Antibody Fv variants against a DUF4426 domain-containing protein

The target is a DUF4426 domain-containing protein from Oceanospirillaceae: MKWLCAIVSALLMSAVQADQVTQFGQYQLHYNTFESTFLTPEIAHQYGLTRTKGQALLNVAVTTQAAGELPQPQRAIVSAQVTNLLGQIVTLSFITIEEGDSIYYLAPFTKTDDEILKFTVEAKTSADSTPMTVNFQRHFYVD

The starting Fv, with each chain numbered sequentially: VH: QVQLQESGPGLVKPSETLSLTCTVSGFSVSSGLWHWVRQAPGKGLEWLGVIINGKATLYNTPFTSRLTISVDTSKNQFSLKLSSVTAADTAVYYCARSRRGAFAHWGQGTLVTVSS VL: EIVLTQSPDFQSVTPKEKVTITCRASQSVRSDLHWYQQKPDQSPKLLIKHASTLQSGIPSRFSGSGSGTDFTLTINSLEAEDAATYYCQQDYSLPLTFGQGTKLEIK

Predicted complex (target, then binder):
């Protein structure tokens, strides 16, 4: 299973976009951000995404791994909020991408030059499950 | 030319508050990213926190309960207060300005020793 | 938090030789990696920003390369004045973090 990398690498400069991974028992929550301009025009059109310097994308995926086995894609309910350092909050809207045996969730967000944004990302394997939650802060540019 | 200079007491007693001021010239402290970084004797550099556009702050996780960074726009200064200090807080303290993630401007640094 | 691991910790070098220092990030930092020189009792001095851009006023014998997780600082023809400790730093993710440092001495 070339899970997330098979699709995301086609969308990204793969050497720059290594996933961050947080372990939750048998599950792995994968996340990264990338410039919307890294999308090809074809992929952006296919998924209704905009390629602009002031916009980036949050990419999320969940995998599950039994001991001694390769990770397998796991469908999840994904939500996220982006907060700037003035406390303004935006709830992100995700697009689900299912291609081959890979499942990804992409959400666009707006950024300004030299800006630090705080992310809260939650993933649930079912409506009743305990959320897998990560918080991180990233520094962005507009070139 | 942006220039930064730290000032404050070089000796602080354990459990007290370490207080430093960075005086900025050549640029307004109310715009941009203004940081405190420290270096314990013989050790590497440790980022403490930033104040952004004179308003928003972000602190490194170990310091969130003890660290306050503030600005005084009338004097064009920003300040560090670190409460409840111990010997582990003995370090050279630098103020610095970043742009697009890089620190091109640093103060000269000031040694603060925490000792009885 | 992103850990930056430099190699080597220490290197004794002869003037005029080429010196290479590496920095490995625990996660991708893209090109958001910067290099500093620090001499004893001095503040750090920015050498290279954004992996490969030479800072104004820095001699051209210094260069940087890499992206993602693996980065290199190169001094092509070492001068005696280059004896110092060198640090990498990332700003891709907060908290901002520095490598542990690489000390260069002149033989």
């Amino acid at each position: 299973m070339k899970w997330l990398c098979a699709i995301v690498s086609a969308l990204l400069m793969s050497a720059v976009q290594a996933d961050q991974v947080t372990q939750f028992g048998q599950y792995q929550l994968h996340y990264n951000t990338f410039e919307s301009t890294f999308l090809t025009p074809e992929i952006a059109h296919q998924y209704g995404l905009t390629r602009t310097k002031g916009q980036a994308l949050l990419n999320v995926a969940v995998t599950t791994q039994a001991a001694g086995e390769l990770p397998q894609p796991q469908r999840a309910i994904v939500s996220a909020q982006v907060t700037n350092l003035l406390g303004q909050i935006v709830t992100l809207s995700f697009i689900t991408i299912e291609e081959g045996d890979s499942i990804y969730y992409l959400a666009p967000f707006t950024k300004t030059d030299d800006e630090i944004l705080k992310f809260t990302v939650e993933a649930k394997t079912s409506a009743d499950s305990t959320p897998m939650t990560v918080n991180f802060q990233r520094h962005f540019y507009v070139d | 030319q942006v220039q930064l200079q730290e000032s404050g007491p070089g000796l602080v007693k354990p459990s007290e508050t370490l207080s430093l001021t960075c005086t900025v010239s050549g640029f307004s402290v109310s715009s941009g990213l203004w940081h405190w970084v420290r270096q314990a004797p013989g050790k590497g550099l440790e980022w403490l926190g930033v104040i952004i556009n004179g308003k928003a702050t972000l602190y490194n996780t170990p310091f969130t309960s003890r660290l306050t960074i503030s600005v005084d726009t009338s004097k064009n200064q920003f300040s560090l207060k670190l409460s409840s200090v111990t010997a582990a807080d003995t370090a050279v303290y630098y103020c610095a300005r970043s742009r697009r993630g890089a620190f091109a401007h640093w103060g000269q640094g000031t040694l603060v020793t925490v000792s009885s | 938090e992103i850990v930056l691991t430099q190699s080597p910790d220490f290197q004794s070098v002869t003037p005029k030789e080429k010196v290479t220092i590496t920095c490995r990030a625990s996660q991708s930092v893209r090109s958001d990696l910067h290099w500093y020189q620090q001499k004893p009792d001095q503040s750090p001095k920015l050498l290279i920003k954004h992996a490969s851009t030479l800072q104004s006023g820095i001699p051209s014998r210094f260069s940087g390369s890499g992206s993602g997780t693996d980065f290199t600082l190169t001094i092509n023809s070492l001068e005696a004045e280059d004896a110092a400790t060198y640090y990498c730093q990332q700003d891709y993710s907060l908290p901002l973090t520095f490598g542990q440092g690489t000390k260069l001495e002149i033989k």

None of these antibodies has been made or tested, so all structures and binding effects are predictions.

Round 1. The light R30->S variant is one to drop, as it is predicted to bind far worse than the starting design, our first template. Light R30 sits in CDR-L1 and has no consistent contact with the target, yet with serine there the complex cannot be modelled reliably. The contacts don't explain the loss.

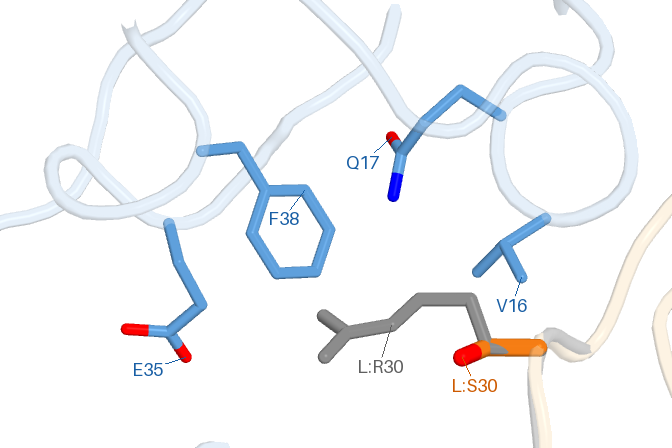
Light R30->S overlaid on the template's pose, with the old side chain gray, the new one orange, and target V16, Q17, E35 and F38 blue. Here and below, any dashes link polar atoms that lie close in one sampled model; the text goes by what most predictions agree on, which may be fewer bonds.

Round 2. Heavy R100->S is expected to lower affinity sharply. This CDR-H3 arginine forms salt bridges with target D113 and D143, lies against Y141 and hydrogen-bonds to the V142 backbone, while its own backbone bonds to target D114 and Y141. The variant has no dependable binding mode, probably because serine lacks both the charge and the reach for this acidic patch.

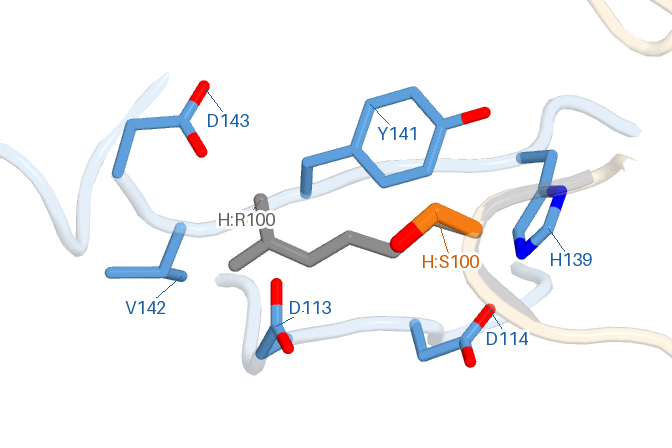
Heavy R100->S overlaid on the template's pose, near target D113, D114, Y141 and D143.

Round 3. The predicted outcome for light R30->W, compared with the template, is a large loss. Tryptophan leaves the antibody's placement uncertain, just as serine does. Since a small side chain and a bulky one both fare badly, the missing positive charge may matter more than size.

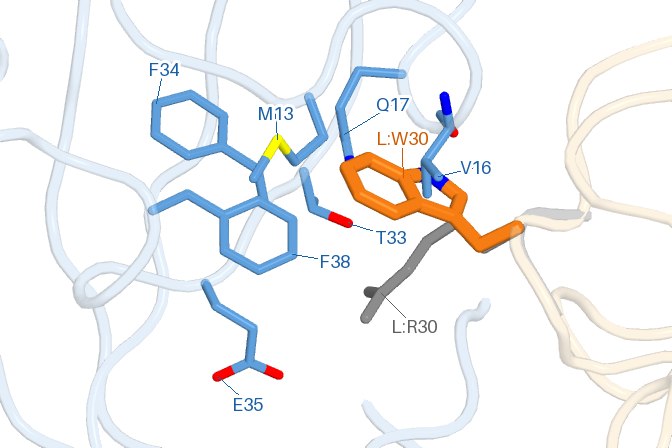
Light R30->W overlaid on the template's pose, near target T33, F34, E35 and F38.

Round 4. Predicted change in binding for heavy L58->Q: a large decrease. The CDR-H2 leucine rests against target I116, and the glutamine variant gives no trustworthy complex. A polar amide is plausibly a poor partner for that hydrophobic side chain. The starting design remains the template.

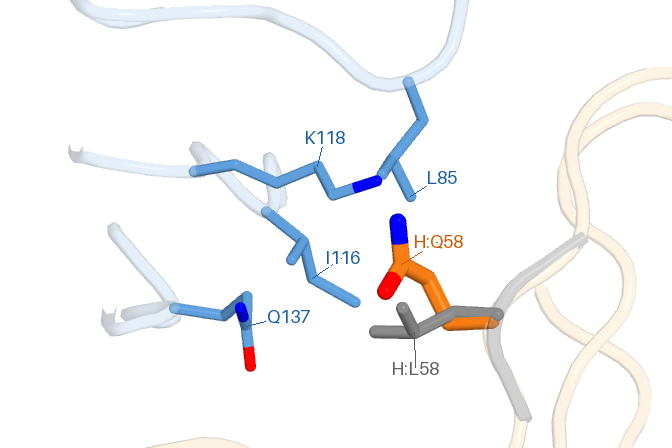
Heavy L58->Q overlaid on the template's pose, near target L85, I116, K118 and Q137.

Round 5. The light S28->W variant is a keeper, predicted to bind better. In CDR-L1, both serine and tryptophan only graze target A18, but nearby light R30 gains a salt bridge with target E35. The benefit may therefore be indirect, with the large ring settling the loop so that the arginine can reach the acid. This variant becomes the template.

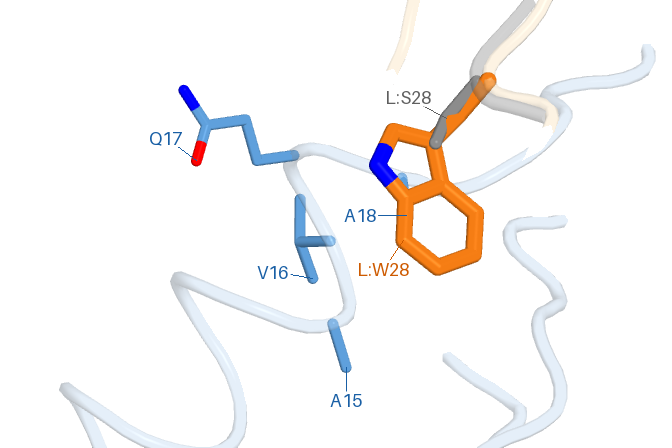
Light S28->W beside target A15, V16, Q17 and A18.

Round 6. Heavy L33->V is expected to lower affinity. The CDR-H1 leucine brushes target D114 and I116, whereas the shorter valine reaches only D114. Light R30 also trades its salt bridge with target E35 for a hydrogen bond to the H139 backbone. Either change could contribute, and the template keeps leucine.

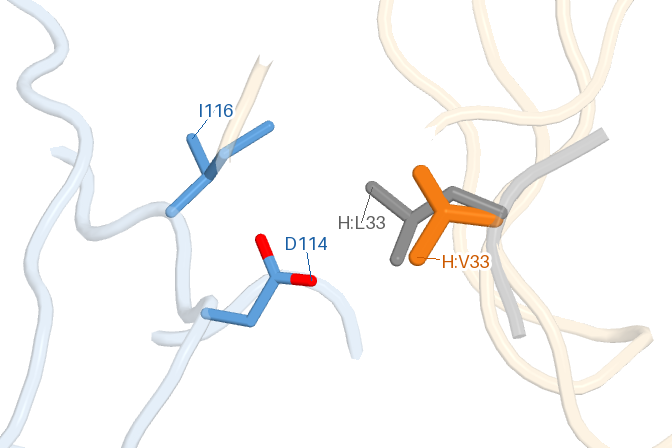
Heavy L33->V beside target D114 and I116.

Round 7. Set against the template, light S93->M comes out as a predicted loss. The CDR-L3 serine hydrogen-bonds to target R138 and the Q137 backbone. Methionine lies against target Q20, F136 and R138 but has no hydroxyl to make those bonds. Light Y92 also loses its hydrogen bond to target N32, and light R30 ends up near the like charge of target R138. The added packing apparently cannot cover these costs, so serine stays.

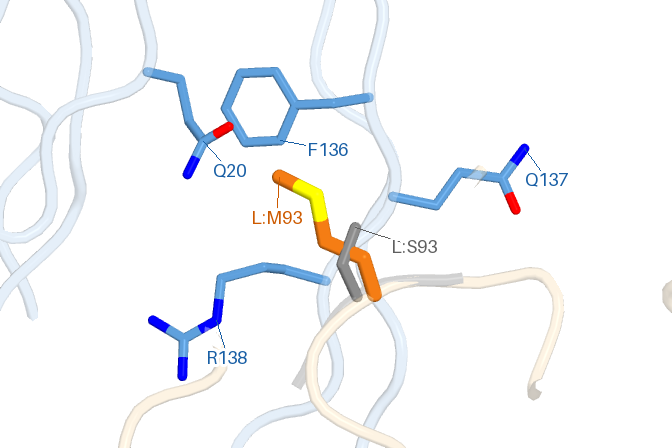
Light S93->M among target Q20, F136, Q137 and R138.

Round 8. Computed change in binding for heavy L58->Q, now alongside light W28: a decrease. In this template the leucine leans on target Q137, while glutamine meets target L85 and hydrogen-bonds to K118. However, light Y92 loses its bond to target N32, and light L94 loses its backbone pairing with target Q137. The new polar contact seems to come at the expense of CDR-L3's fit, and the swap is dropped again.

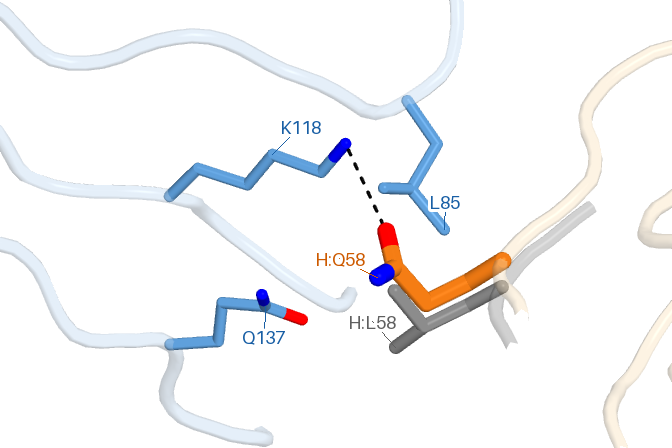
Heavy L58->Q beside target L85, K118 and Q137.

Round 9. The heavy R100->Y variant is out, with much weaker predicted binding. It gives up the arginine that bridges target D113 and D143, and no convincing bound arrangement emerges. Tyrosine is large and can hydrogen-bond, but its rigid, neutral ring presumably cannot serve both acids.

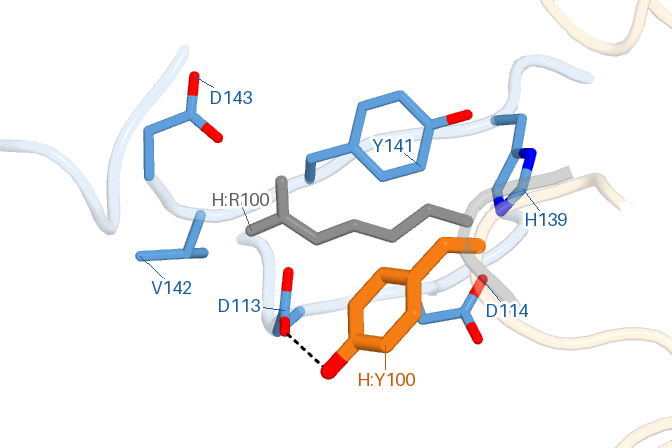
Heavy R100->Y among target D113, D114, Y141 and D143.

Round 10. Light R30->I is expected to reduce affinity greatly. In this template the arginine pairs with target E35, which a hydrophobic isoleucine cannot do, and the variant's position on the target is unresolved. Serine, tryptophan and isoleucine differ widely in shape but are all neutral, which again points to charge.

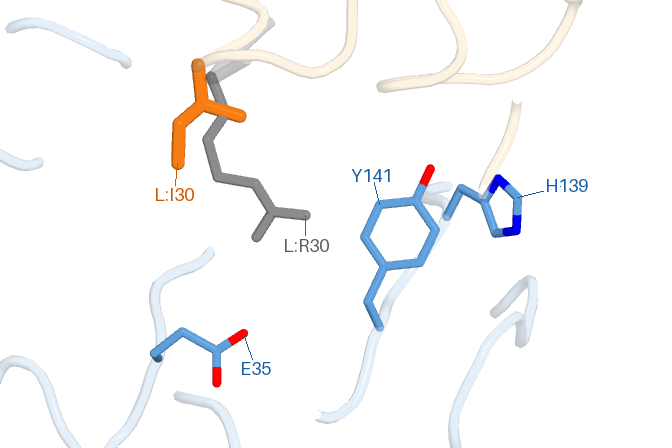
Light R30->I overlaid on the template's pose, near target E35, H139 and Y141.

Round 11. The modelled outcome for light L96->F, relative to the template, is a gain. The CDR-L3 leucine has no lasting contact, while phenylalanine reaches target H139, probably because its broad ring suits the flat histidine. The gain comes even though light R30 loses its salt bridge with target E35, so that bridge alone is unlikely to explain the arginine's value. The template now carries light W28 and F96.

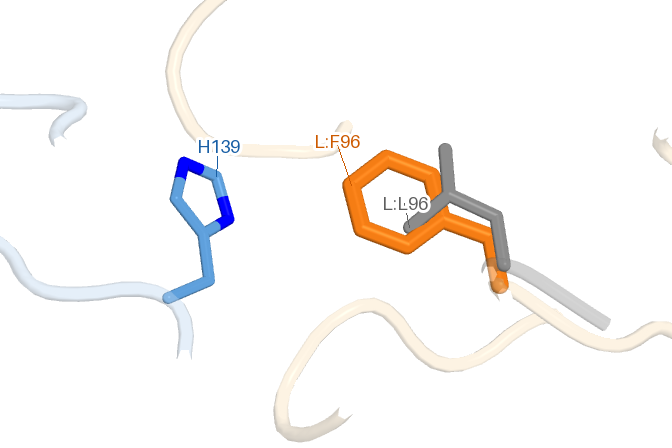
Light L96->F beside target H139.

Round 12. Predicted change in binding for heavy L58->V: essentially none. Here leucine touches target L85 and I116, and valine keeps only L85. Taken with the glutamine rounds, this suggests that hydrophobic character matters more than length at this position. The template retains leucine.

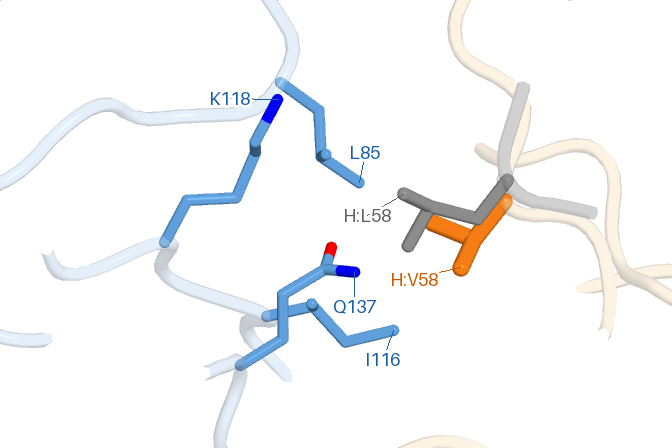
Heavy L58->V beside target L85, I116, K118 and Q137.

Round 13. The heavy R100->H variant brings no real gain or loss in predicted binding. Both of the arginine's salt bridges go, but histidine hydrogen-bonds to target D113, sits against D113 and Y141, and keeps the backbone bond to D114. Neighbouring heavy R99 picks up a salt bridge with target D113, which may compensate. Elsewhere, heavy L33 settles against target D114, heavy I52 shifts from target L85 to I116, and light D32 and D91 lose contacts with target Y141. The template is unchanged.

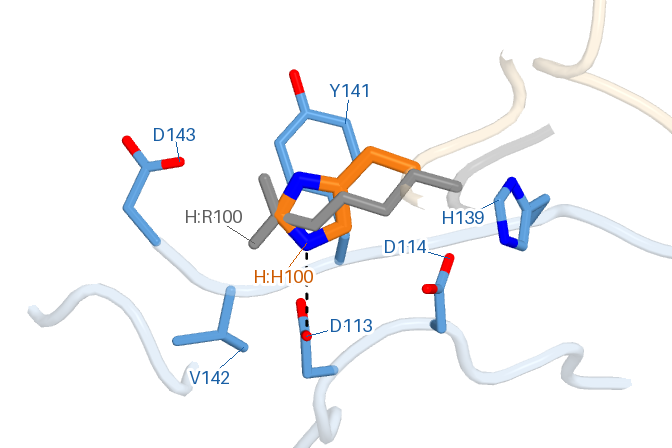
Heavy R100->H among target D113, D114, Y141 and D143.

Round 14. Heavy R100->L is expected to weaken binding severely. Like histidine, leucine lies against target D113 and Y141 and keeps the backbone bond to D114, but it offers the acids no polar partner, and heavy R99 does not step in. Target Y141 exchanges a hydrogen bond with light D91 for one with light D32 and gains contact with light H50, while heavy L33 meets target D114. Packing apparently cannot replace the lost salt bridges, so arginine stays.

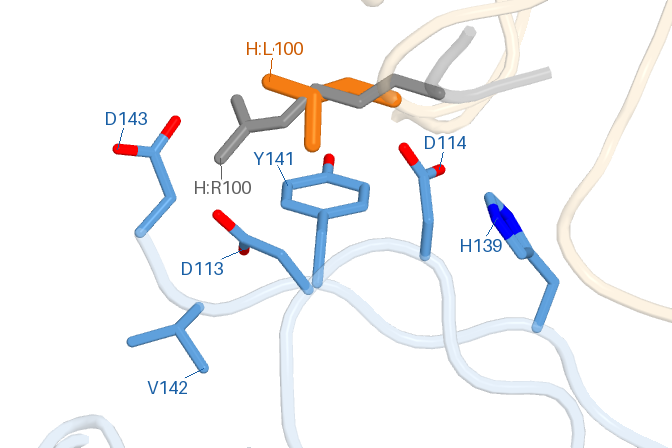
Heavy R100->L among target D113, D114, Y141 and D143.

Round 15. Compared with the template, heavy I52->V is a predicted gain. Both side chains rest on target L85 from CDR-H2, so the local contact doesn't explain it. The differences lie in the light chain: R30 regains its salt bridge with target E35, H50 meets target Y141, and Y92 hydrogen-bonds to the target T33 backbone. The smaller side chain may let the whole Fv seat better, and the swap is kept.

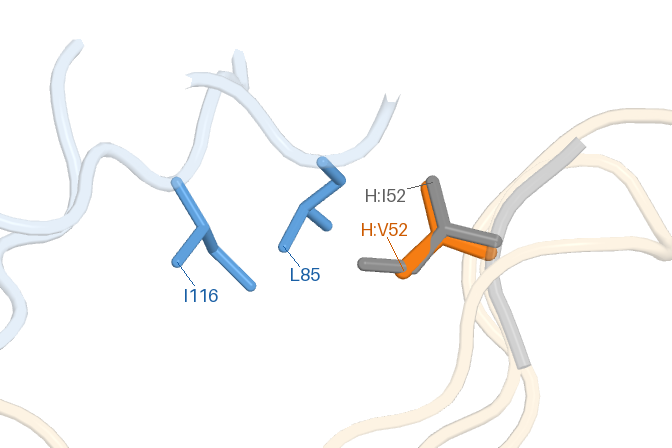
Heavy I52->V beside target L85 and I116.

The best design overall carries heavy I52->V / light S28->W / light L96->F. It has a confidently modelled interface and is predicted to bind far better than the start.

Its sequence: VH: QVQLQESGPGLVKPSETLSLTCTVSGFSVSSGLWHWVRQAPGKGLEWLGVIVNGKATLYNTPFTSRLTISVDTSKNQFSLKLSSVTAADTAVYYCARSRRGAFAHWGQGTLVTVSS VL: EIVLTQSPDFQSVTPKEKVTITCRASQWVRSDLHWYQQKPDQSPKLLIKHASTLQSGIPSRFSGSGSGTDFTLTINSLEAEDAATYYCQQDYSLPFTFGQGTKLEIK

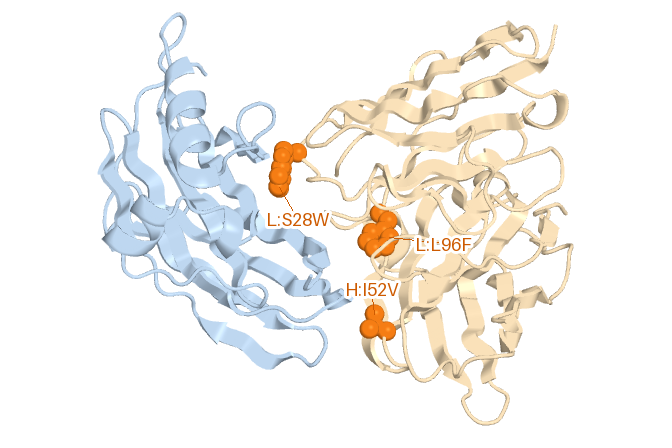
The final complex, with the target pale blue, the antibody pale orange, and heavy V52, light W28 and light F96 as orange spheres.

As for what this target wants, the predictions favor a charged or hydrogen-bonding partner for the acids around its Y141. Heavy R100 reaches both target D113 and D143. Histidine does about as well there, apparently with help from heavy R99, but serine, tyrosine and leucine are all costly. They also favor keeping light R30, which pairs with target E35 and D143 in the final model, over every neutral replacement tried.

Along the target strand from Q137 to Y141, the preferred designs use CDR-L3. Light Y92 and L94 pair with the target backbone, light D91 and the small S93 supply hydrogen bonds, and aromatic light F96 covers target H139. Methionine at light 93 is best avoided.

Around target L85 and I116, the predictions favor aliphatic side chains: valine over isoleucine at heavy 52, leucine or valine over glutamine at heavy 58, and leucine over valine at heavy 33. At light 28 they prefer a large tryptophan, which ends up against target A15 and A18.